# Mutations in a minibinder against a fungal DUF6741 protein

The starting design is a 63-residue minibinder against a DUF6741 domain-containing protein from Agaricomycetes incertae sedis, or possibly one domain of it. All structures and effects on binding are computed, and none has been tested experimentally.

Target: MTPFPSQYSKRGRRSSMSSMYAPAPMQLDGYRHAGGVPIKFRIKNSSRSGVSVHEIMSNMRLSGSHDYTFRDMKVDHRGRLMLKIRWNGYRSLMYEIPVSGHDGGYVNIQSFSRRVARAVVHFLAANAIQIPWDRVLIHRLEETAFGTWQPVLSTI

Starting design: DKDDFVIIIELDGDVSDDPEDIKKIKQQIKKGFEILKKQGFNASLKEFKDKDGYPIIVLKIKD

In silico complex, binder last:
């Protein structure tokens, strides 16, 4: 049996990290909370679900500028949202994301999305995950416990 | 615009109740910060403690 070189073979096809890249429907949501409305990330006027880390970091205009209030997102008394980033095979990290207002009490989705994307960028660096940012999509945040949100990520 | 780049990481008992685990998580966060600096990001990190002695890490990442 000849062992394969693991690096370029796994990066070109699949690796154990690839299981975290694919959308994982019900098993990524270990908590079922009826009141949590997903925080969706979508380019304005696009039908595609999700926004790449690269697109957010390039300040592409997002939809949803009037879709979410601070109450919808369960922002705590310090003005923060708890974000837990999970990636199979790596230690999860918990981030507190400051949430800014926009237009009379709605959340500023542009600034919020950039902070979420920066948390993802840091998470990738902290775990030495070498993947181009245009290949990491953030589809939505799902509430997995009261006030704690997890991004639904995929890779392309 | 001050608020666009700030991420706050509090390493309290909700993260872990094991002090060695908290230490390892803090080291992981600092490793990520150092890698971003080496890649050319304008990143800064400040460390504080809350009133219970848990680390608070304020991480700023600019484009």
């Amino acid at each position: 049996m000849t062992p394969f070189p693991s690096q370029y073979s796994k990066r070109g096809r699949r690796s154990s990290m690839s299981s975290m890249y694919a959308p994982a429907p019900m098993q990524l949501d270990g908590y079922r909370h009826a009141g949590g409305v997903p925080i969706k990330f979508r380019i304005k006027n696009s039908s595609r679900s999700g926004v790449s880390v690269h697109e957010i970091m390039s300040n592409m205009r997002l939809s949803g500028s009037h879709d979410y209030t601070f109450r919808d997102m369960k922002v705590d008394h310090r003005g923060r949202l708890m974000l837990k980033i999970r990636w199979n095979g790596y230690r999860s990290l918990m981030y507190e994301i400051p949430v800014s207002g926009h237009d009379g009490g709605y959340v500023n989705i542009q600034s919020f999305s950039r902070r979420v994307a920066r948390a993802v960028v840091h998470f990738l660096a902290a775990n030495a995950i070498q993947i181009p940012w245009d290949r990491v999509l953030i589809h939505r945040l799902e509430e997995t416990a009261f006030g704690t949100w997890q991004p639904v990520l995929s890779t392309i | 615009d001050k608020d666009d780049f700030v991420i706050i990481i509090e390493l309290d008992g909700d993260v872990s109740d094991d002090p060695e685990d908290i230490k390892k998580i803090k080291q992981q966060i600092k490793k990520g910060f150092e890698i971003l600096k080496k890649q050319g990001f304008n990143a800064s990190l400040k460390e504080f403690k809350d009133k219970d002695g848990y680390p608070i890490i304020v991480l700023k990442i600019k484009d």

The binder's first strand runs along the target strand carrying Y95 and E96. Its first helix lies against target L93 and the helical surface around H122, while binder F41 reaches target W133. Acidic binder residues pair with target arginines at the margins.

## V15Y and I29S

Binder V15 grazes target M94, and I29 rests against target L93 and H122. With both mutations applied, predicted binding weakens sharply. S29 keeps only a backbone hydrogen bond to H122, Y15 brushes target R91, and binder Q28 loses contacts as the pose shifts. Serine probably leaves too much nonpolar surface uncovered.

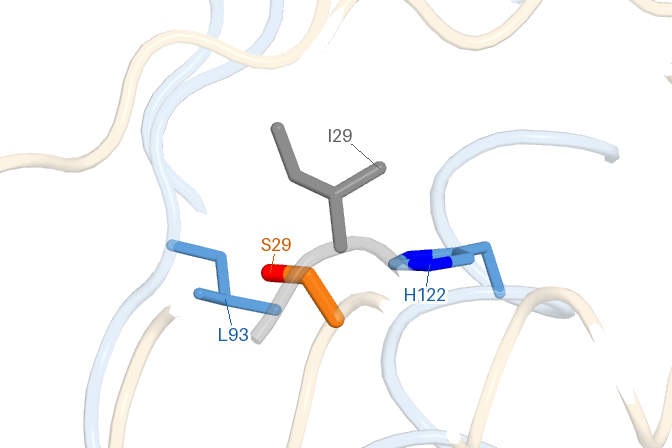
I29S beside target L93 and H122, with the old side chain gray, the new one orange and target residues blue. Each close-up shows one of several predicted models, with close polar atoms joined by dashes; a bond that most other predictions lack is treated as absent in the text.

## D3E, I25V and F41I

Binder D3 hydrogen-bonds to the backbone of target R115, I25 skims R91 and L93, and F41 contacts W133. Computed affinity turns out much lower. E3 gains a salt bridge to R115 and V25 meets R91, but I41 leaves W133, and binder D4 and Q28 lose contacts. The shifted pose may matter more than any single side chain.

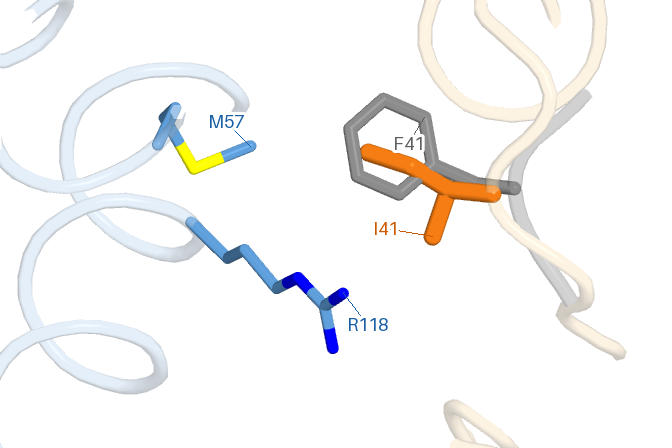
F41I near target M57 and R118, with the old binder laid onto the new pose.

## I9L and I61A

Binder I9 lies against target Y95, and I61 against R118. Swapping in leucine and alanine leaves a far weaker predicted binder. No reliable pose emerges, so contacts cannot explain the result, although isoleucine generally suits strands better than either replacement.

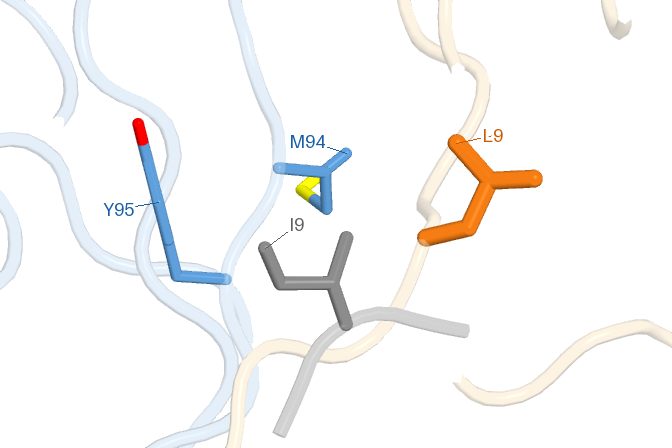
I9L near target M94 and Y95, with the variant laid onto the earlier design's pose.

## F5Q, I25N and L59E

Binder F5 contacts target R118, I25 lightly touches R91 and L93, and L59 meets H122. This variant is modelled to associate far less readily than the starting design. Its placement is uncertain. Making these hydrophobic positions polar could undermine both the interface and the fold.

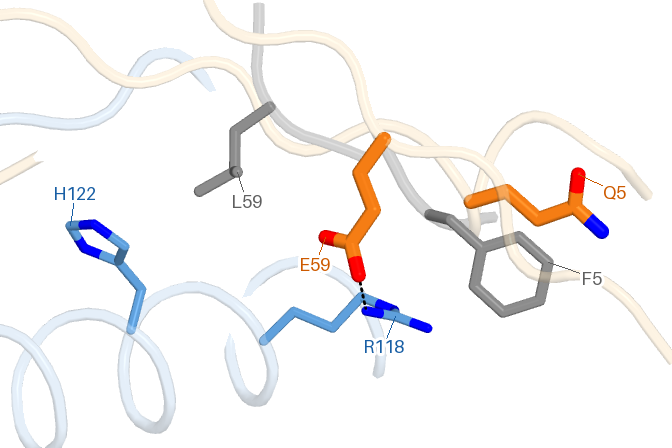
F5Q and L59E with target R118 and H122.

## I7H and D21Y

Binder I7 sits against target Y95 and A119, while D21 forms a salt bridge with R91. After these mutations, binding is expected to weaken. H7 contacts target E96 instead, and Y21 only grazes R91. The lost nonpolar packing and charge pair are both plausible causes.

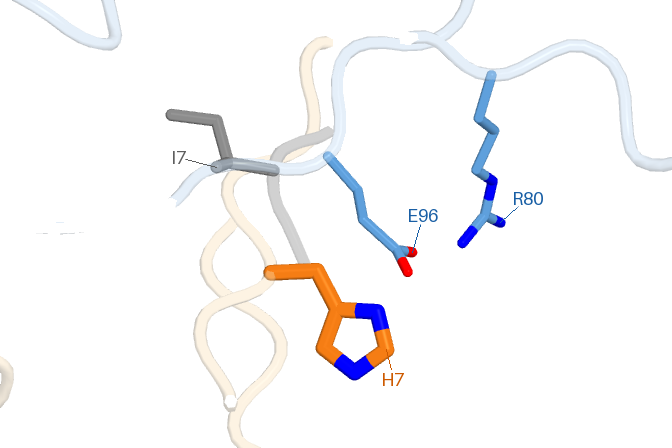
I7H near target R80 and E96, with the old binder laid onto the new pose.

## D4T, Q28M and L36M

Binder D4 pairs with target R114. In the helix, Q28 contacts target R91, L93 and A126 and hydrogen-bonds to N127, while L36 covers V121, H122 and A125. Predicted affinity comes out higher, and this becomes the best design so far, with all three mutations carried forward.

The pose shifts, giving up the bonds to R114, N127 and the R115 backbone. T4 brushes target P98, M28 retains R91, L93 and A126, and M36 retains V121 and H122. Flexible, nonpolar methionine may suit this largely hydrophobic surface, but no mutation is isolated.

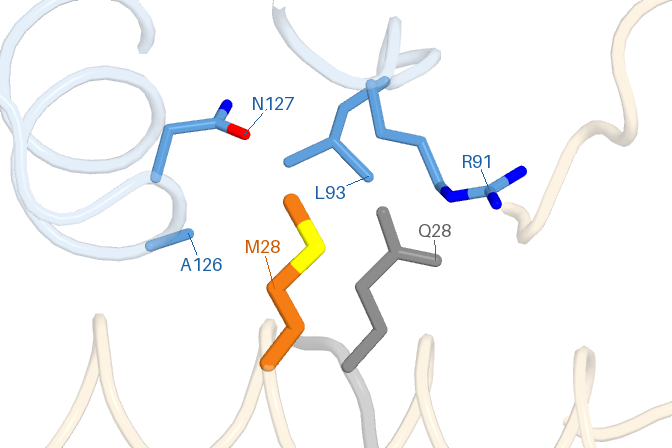
Q28M among target R91, L93, A126 and N127.

## I25L, G32V and I35E

Binder I25 now contacts target R91, G32 lies just off H122, A125 and A126, and I35 rests on A125. These substitutions make a much poorer predicted binder, with no dependable pose. Valine may crowd the closely spaced helices, and glutamate puts charge against an alanine.

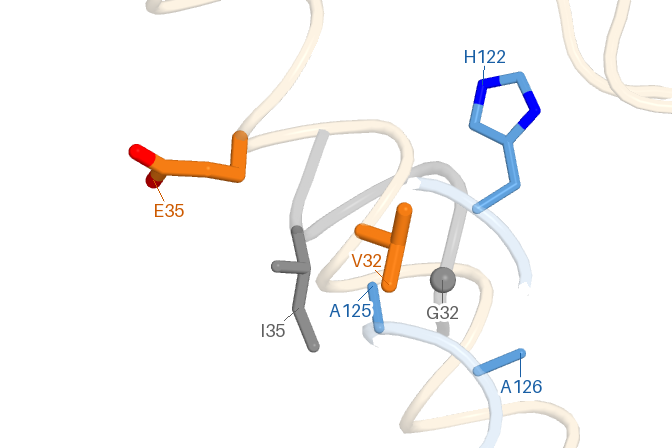
G32V and I35E facing target H122, A125 and A126.

## F41Y and L59M

Binder F41 now nestles among target M57, V121 and W133, and L59 touches H122. The variant is predicted to bind less well than the best design so far. M59 keeps H122 and the first strand gains contacts, but Y41 trades M57 and V121 for R118. Its hydroxyl may fit poorly in the nonpolar pocket.

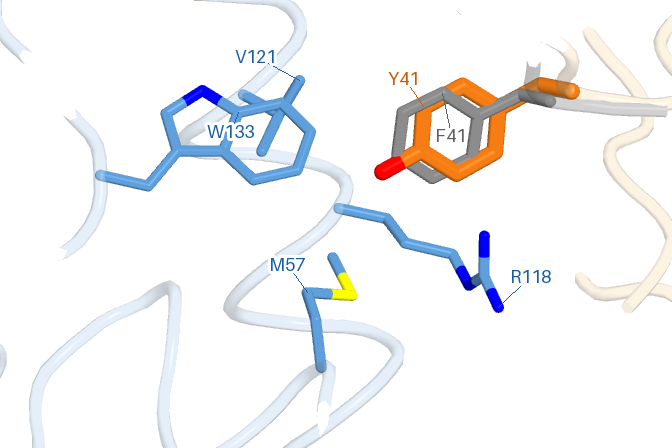
F41Y with target M57, R118, V121 and W133.

## I8V, F41M and L59E

Binder I8 pairs with the backbone of target M94, F41 occupies its pocket, and L59 contacts H122. With these mutations, computed binding falls steeply. V8 pairs with target E96 instead, M41 loses M57, E59 has no stable partner, and the binder's D21 salt bridge disappears. Charge at a partly buried position 59 is one likely cost.

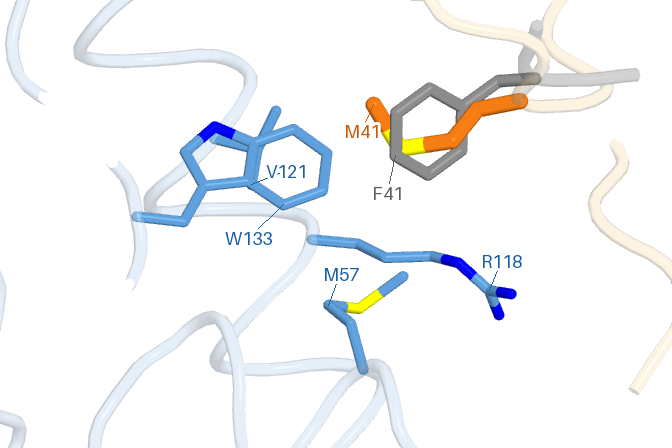
F41M with target M57, R118, V121 and W133.

## F41L and I61R

Binder F41 contacts target M57, V121 and W133, and I61 leans on R118. Modelled affinity turns out far lower. L41 loses M57, R61 makes no lasting contact, and binder L59 leaves H122. An arginine is plausibly repelled by this positively charged region.

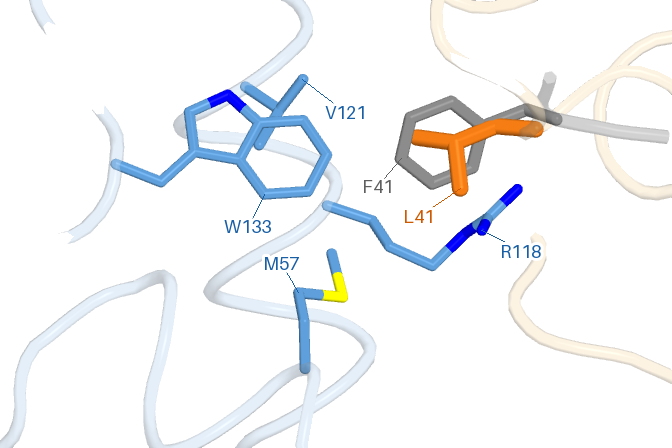
F41L with target M57, R118, V121 and W133.

## D12Y and K31I

Binder D12, in a loop, has no steady partner, and K31 just reaches target A128. Swapping in both mutations leaves a roughly equal predicted binder, and neither is kept. Y12 hydrogen-bonds to target E96, while I31 has no stable contact. An extra peripheral bond apparently need not add affinity.

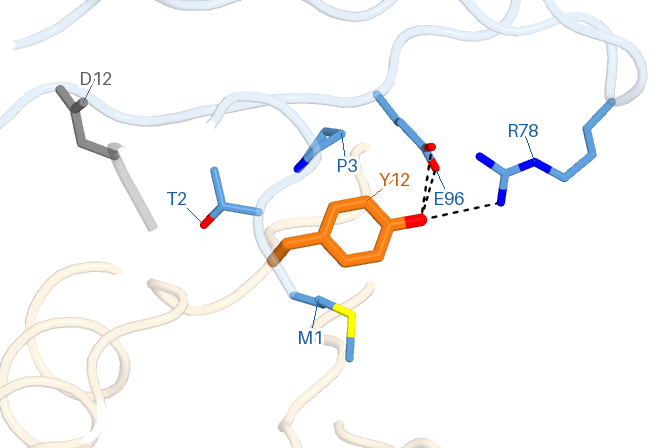
D12Y near target M1, T2, P3, R78 and E96, with the old binder laid onto the new pose.

## I29L and I35L

Binder I29 spans target L93 and H122, and I35 contacts A125. The double leucine variant is expected to associate less readily. L35 keeps A125, but L29 no longer packs against H122, though the backbone bond survives. Side-chain shape seems to matter even at equal size.

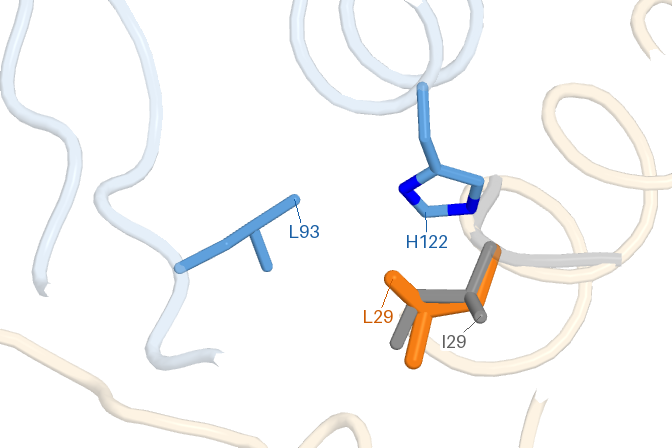
I29L beside target L93 and H122, with the old binder laid onto the new pose.

## D14N, I29S and F33L

Binder D14 has no stable contact, I29 covers target L93 and H122, and F33 skims H122. When these are mutated, predicted binding weakens. N14 and L33 behave like their predecessors, whereas S29 again loses its packing, making it the likeliest cause.

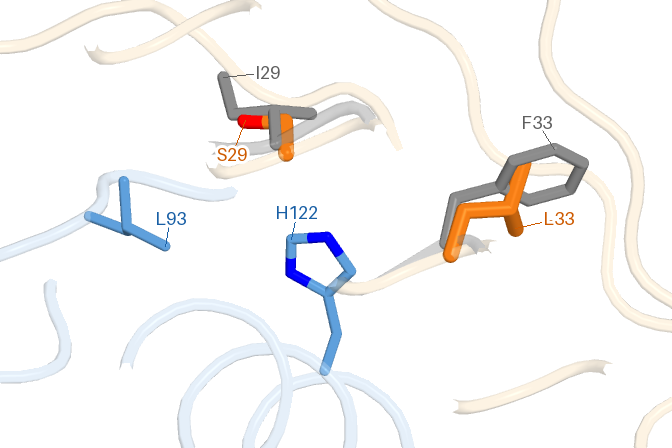
I29S and F33L beside target L93 and H122.

## M36F and F41M

Binder M36 lies on target V121 and H122, next to F41 in its pocket. Computed affinity ends up lower. F36 adds contact with target R118, but M41 merely brushes M57 in the shifted pose. Leaving V121 and W133 probably costs more than the new ring supplies.

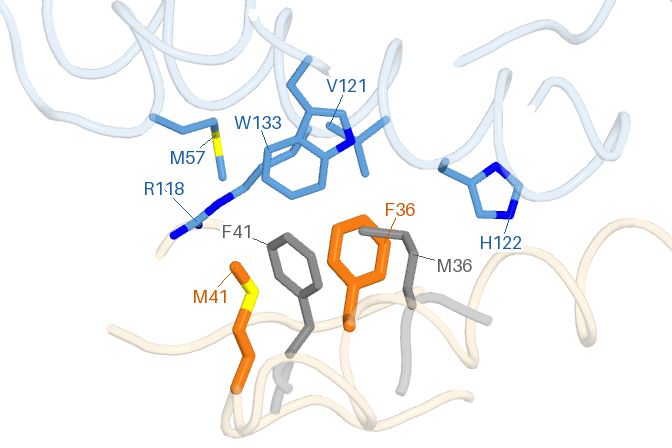
M36F and F41M among target M57, R118, V121, H122 and W133.

## I29M and D63R

Binder I29 contacts target L93 and H122, while the terminal D63 hovers near R114 and R118. The substitutions yield a weaker predicted binder. M29 preserves isoleucine's contacts, but R63 brings positive charge close to R118, which suggests repulsion.

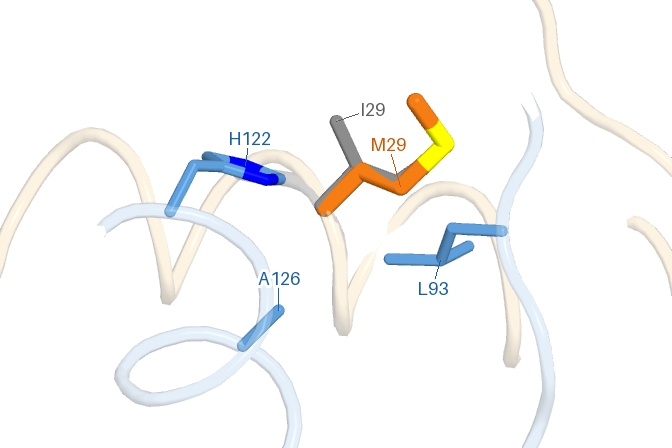
I29M with target L93, H122 and A126.

## F5Y and G32I

Binder F5 now sits among target Y95, I97, P98 and A119, and G32 faces the target helix. The variant is modelled to bind far less well, and cannot be placed reliably. A buried hydroxyl could contribute, and, as with G32V, added bulk may hold the helices apart.

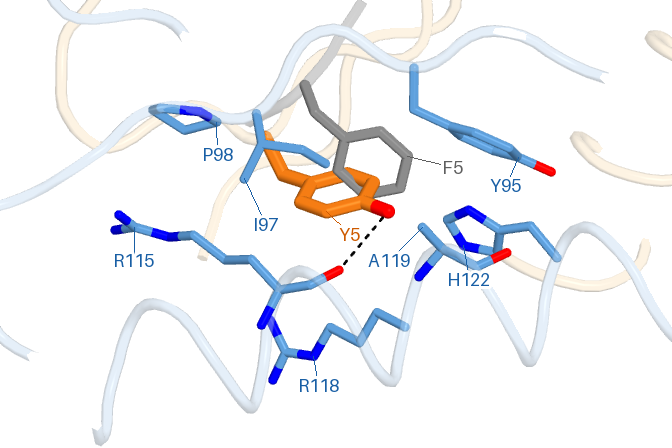
F5Y among target Y95, I97, P98, R115, R118, A119 and H122.

## I29V and L59Q

Binder I29 and L59 both contact target H122, and I29 also reaches L93. With these mutations, binding is predicted to weaken. The shorter V29 keeps H122 but loses L93, and polar Q59 only grazes H122. Both probably thin the nonpolar cover here.

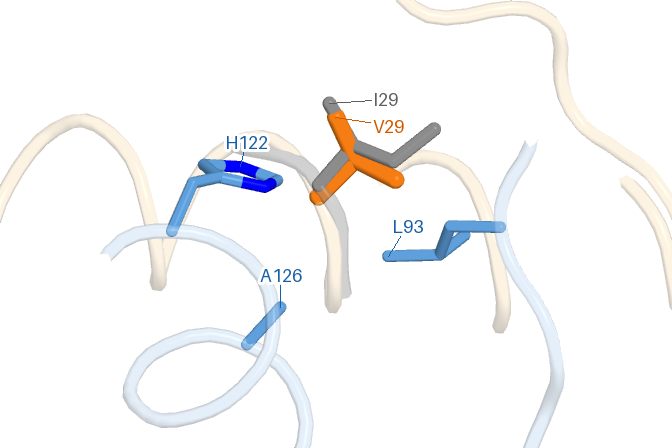
I29V with target L93, H122 and A126.

## E10D and I29N

Binder E10 contacts target M94 and forms a salt bridge with K84, while I29 spans L93 and H122. Predicted affinity turns out lower. D10 loses the salt bridge, perhaps for lack of reach, and N29 touches its neighbours only lightly.

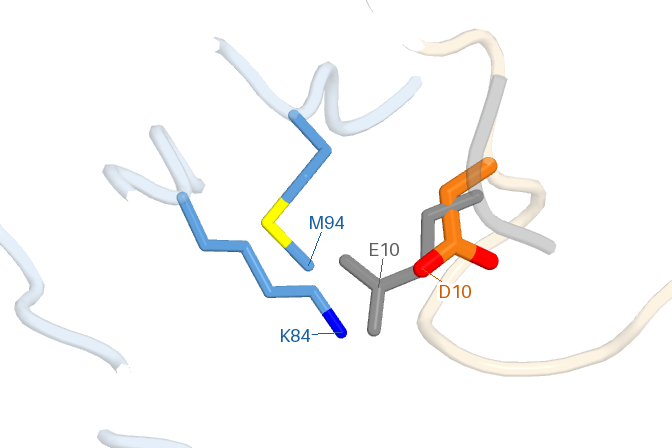
E10D near target K84 and M94.

## F33Y and F41I

Binder F33 skims target H122, and F41 contacts M57, V121 and W133. Swapping in tyrosine and isoleucine gives a stronger predicted binder, and both are kept. Y33 still only grazes H122, while I41 retains the pocket and adds target R118. The pose shifts, and the first strand gains contacts with target R80, I97 and R115.

Compact isoleucine may let the binder settle more closely. However, F41I also appeared in a much weaker predicted variant, so any benefit probably depends on context, and F33Y may contribute.

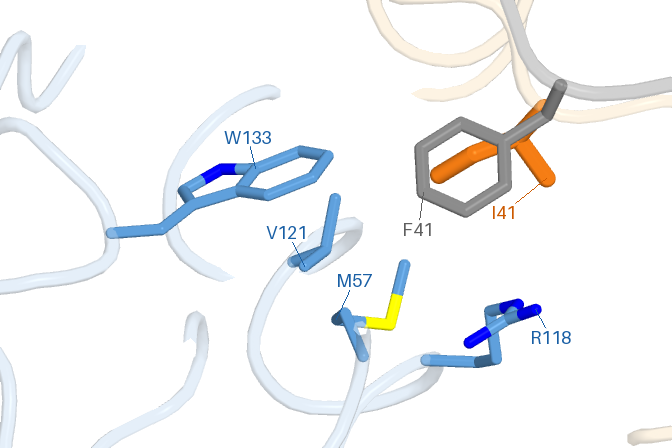
F41I with target M57, R118, V121 and W133.

## The final design

The best design overall carries D4T, Q28M, F33Y, L36M and F41I. It is predicted to bind far better than the start, with a confidently modelled interface.

Final design: DKDTFVIIIELDGDVSDDPEDIKKIKQMIKKGYEIMKKQGINASLKEFKDKDGYPIIVLKIKD

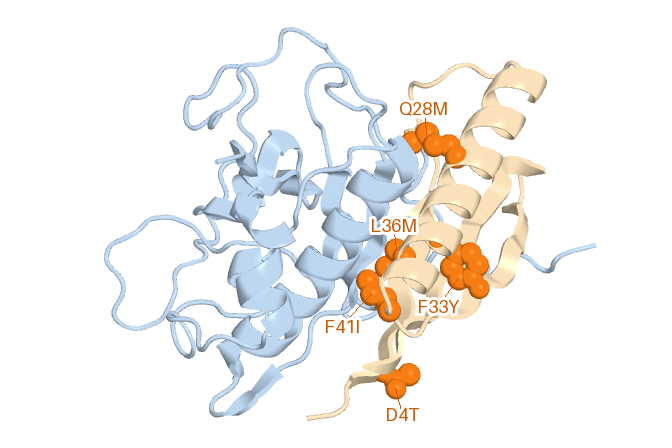
The final complex, with the target pale blue, the binder pale orange and the mutated side chains as orange spheres.

## What the target wants from a binder

The predictions favor a strand that pairs with the backbone of target M94 and E96, with hydrophobic binder F5, I7 and I9 covering the surface around Y95, I97, P98 and A119. In the binder helix, they favor M28 and I29 over target L93, M36 against V121 and H122, I35 on A125, and glycine at position 32. Binder position 41 needs a nonpolar side chain that reaches target M57, V121 and W133 together. At the rim, acidic binder D3, D12 and D63 complement target R115, K84, R114 and R118.

The predictions disfavor bulk at binder position 32, polar residues at 5, 29 and 59, and arginine at 61 or 63. Even conservative replacements of I29 appear only in weaker predicted binders. Because every variant combines mutations, these preferences remain inferences.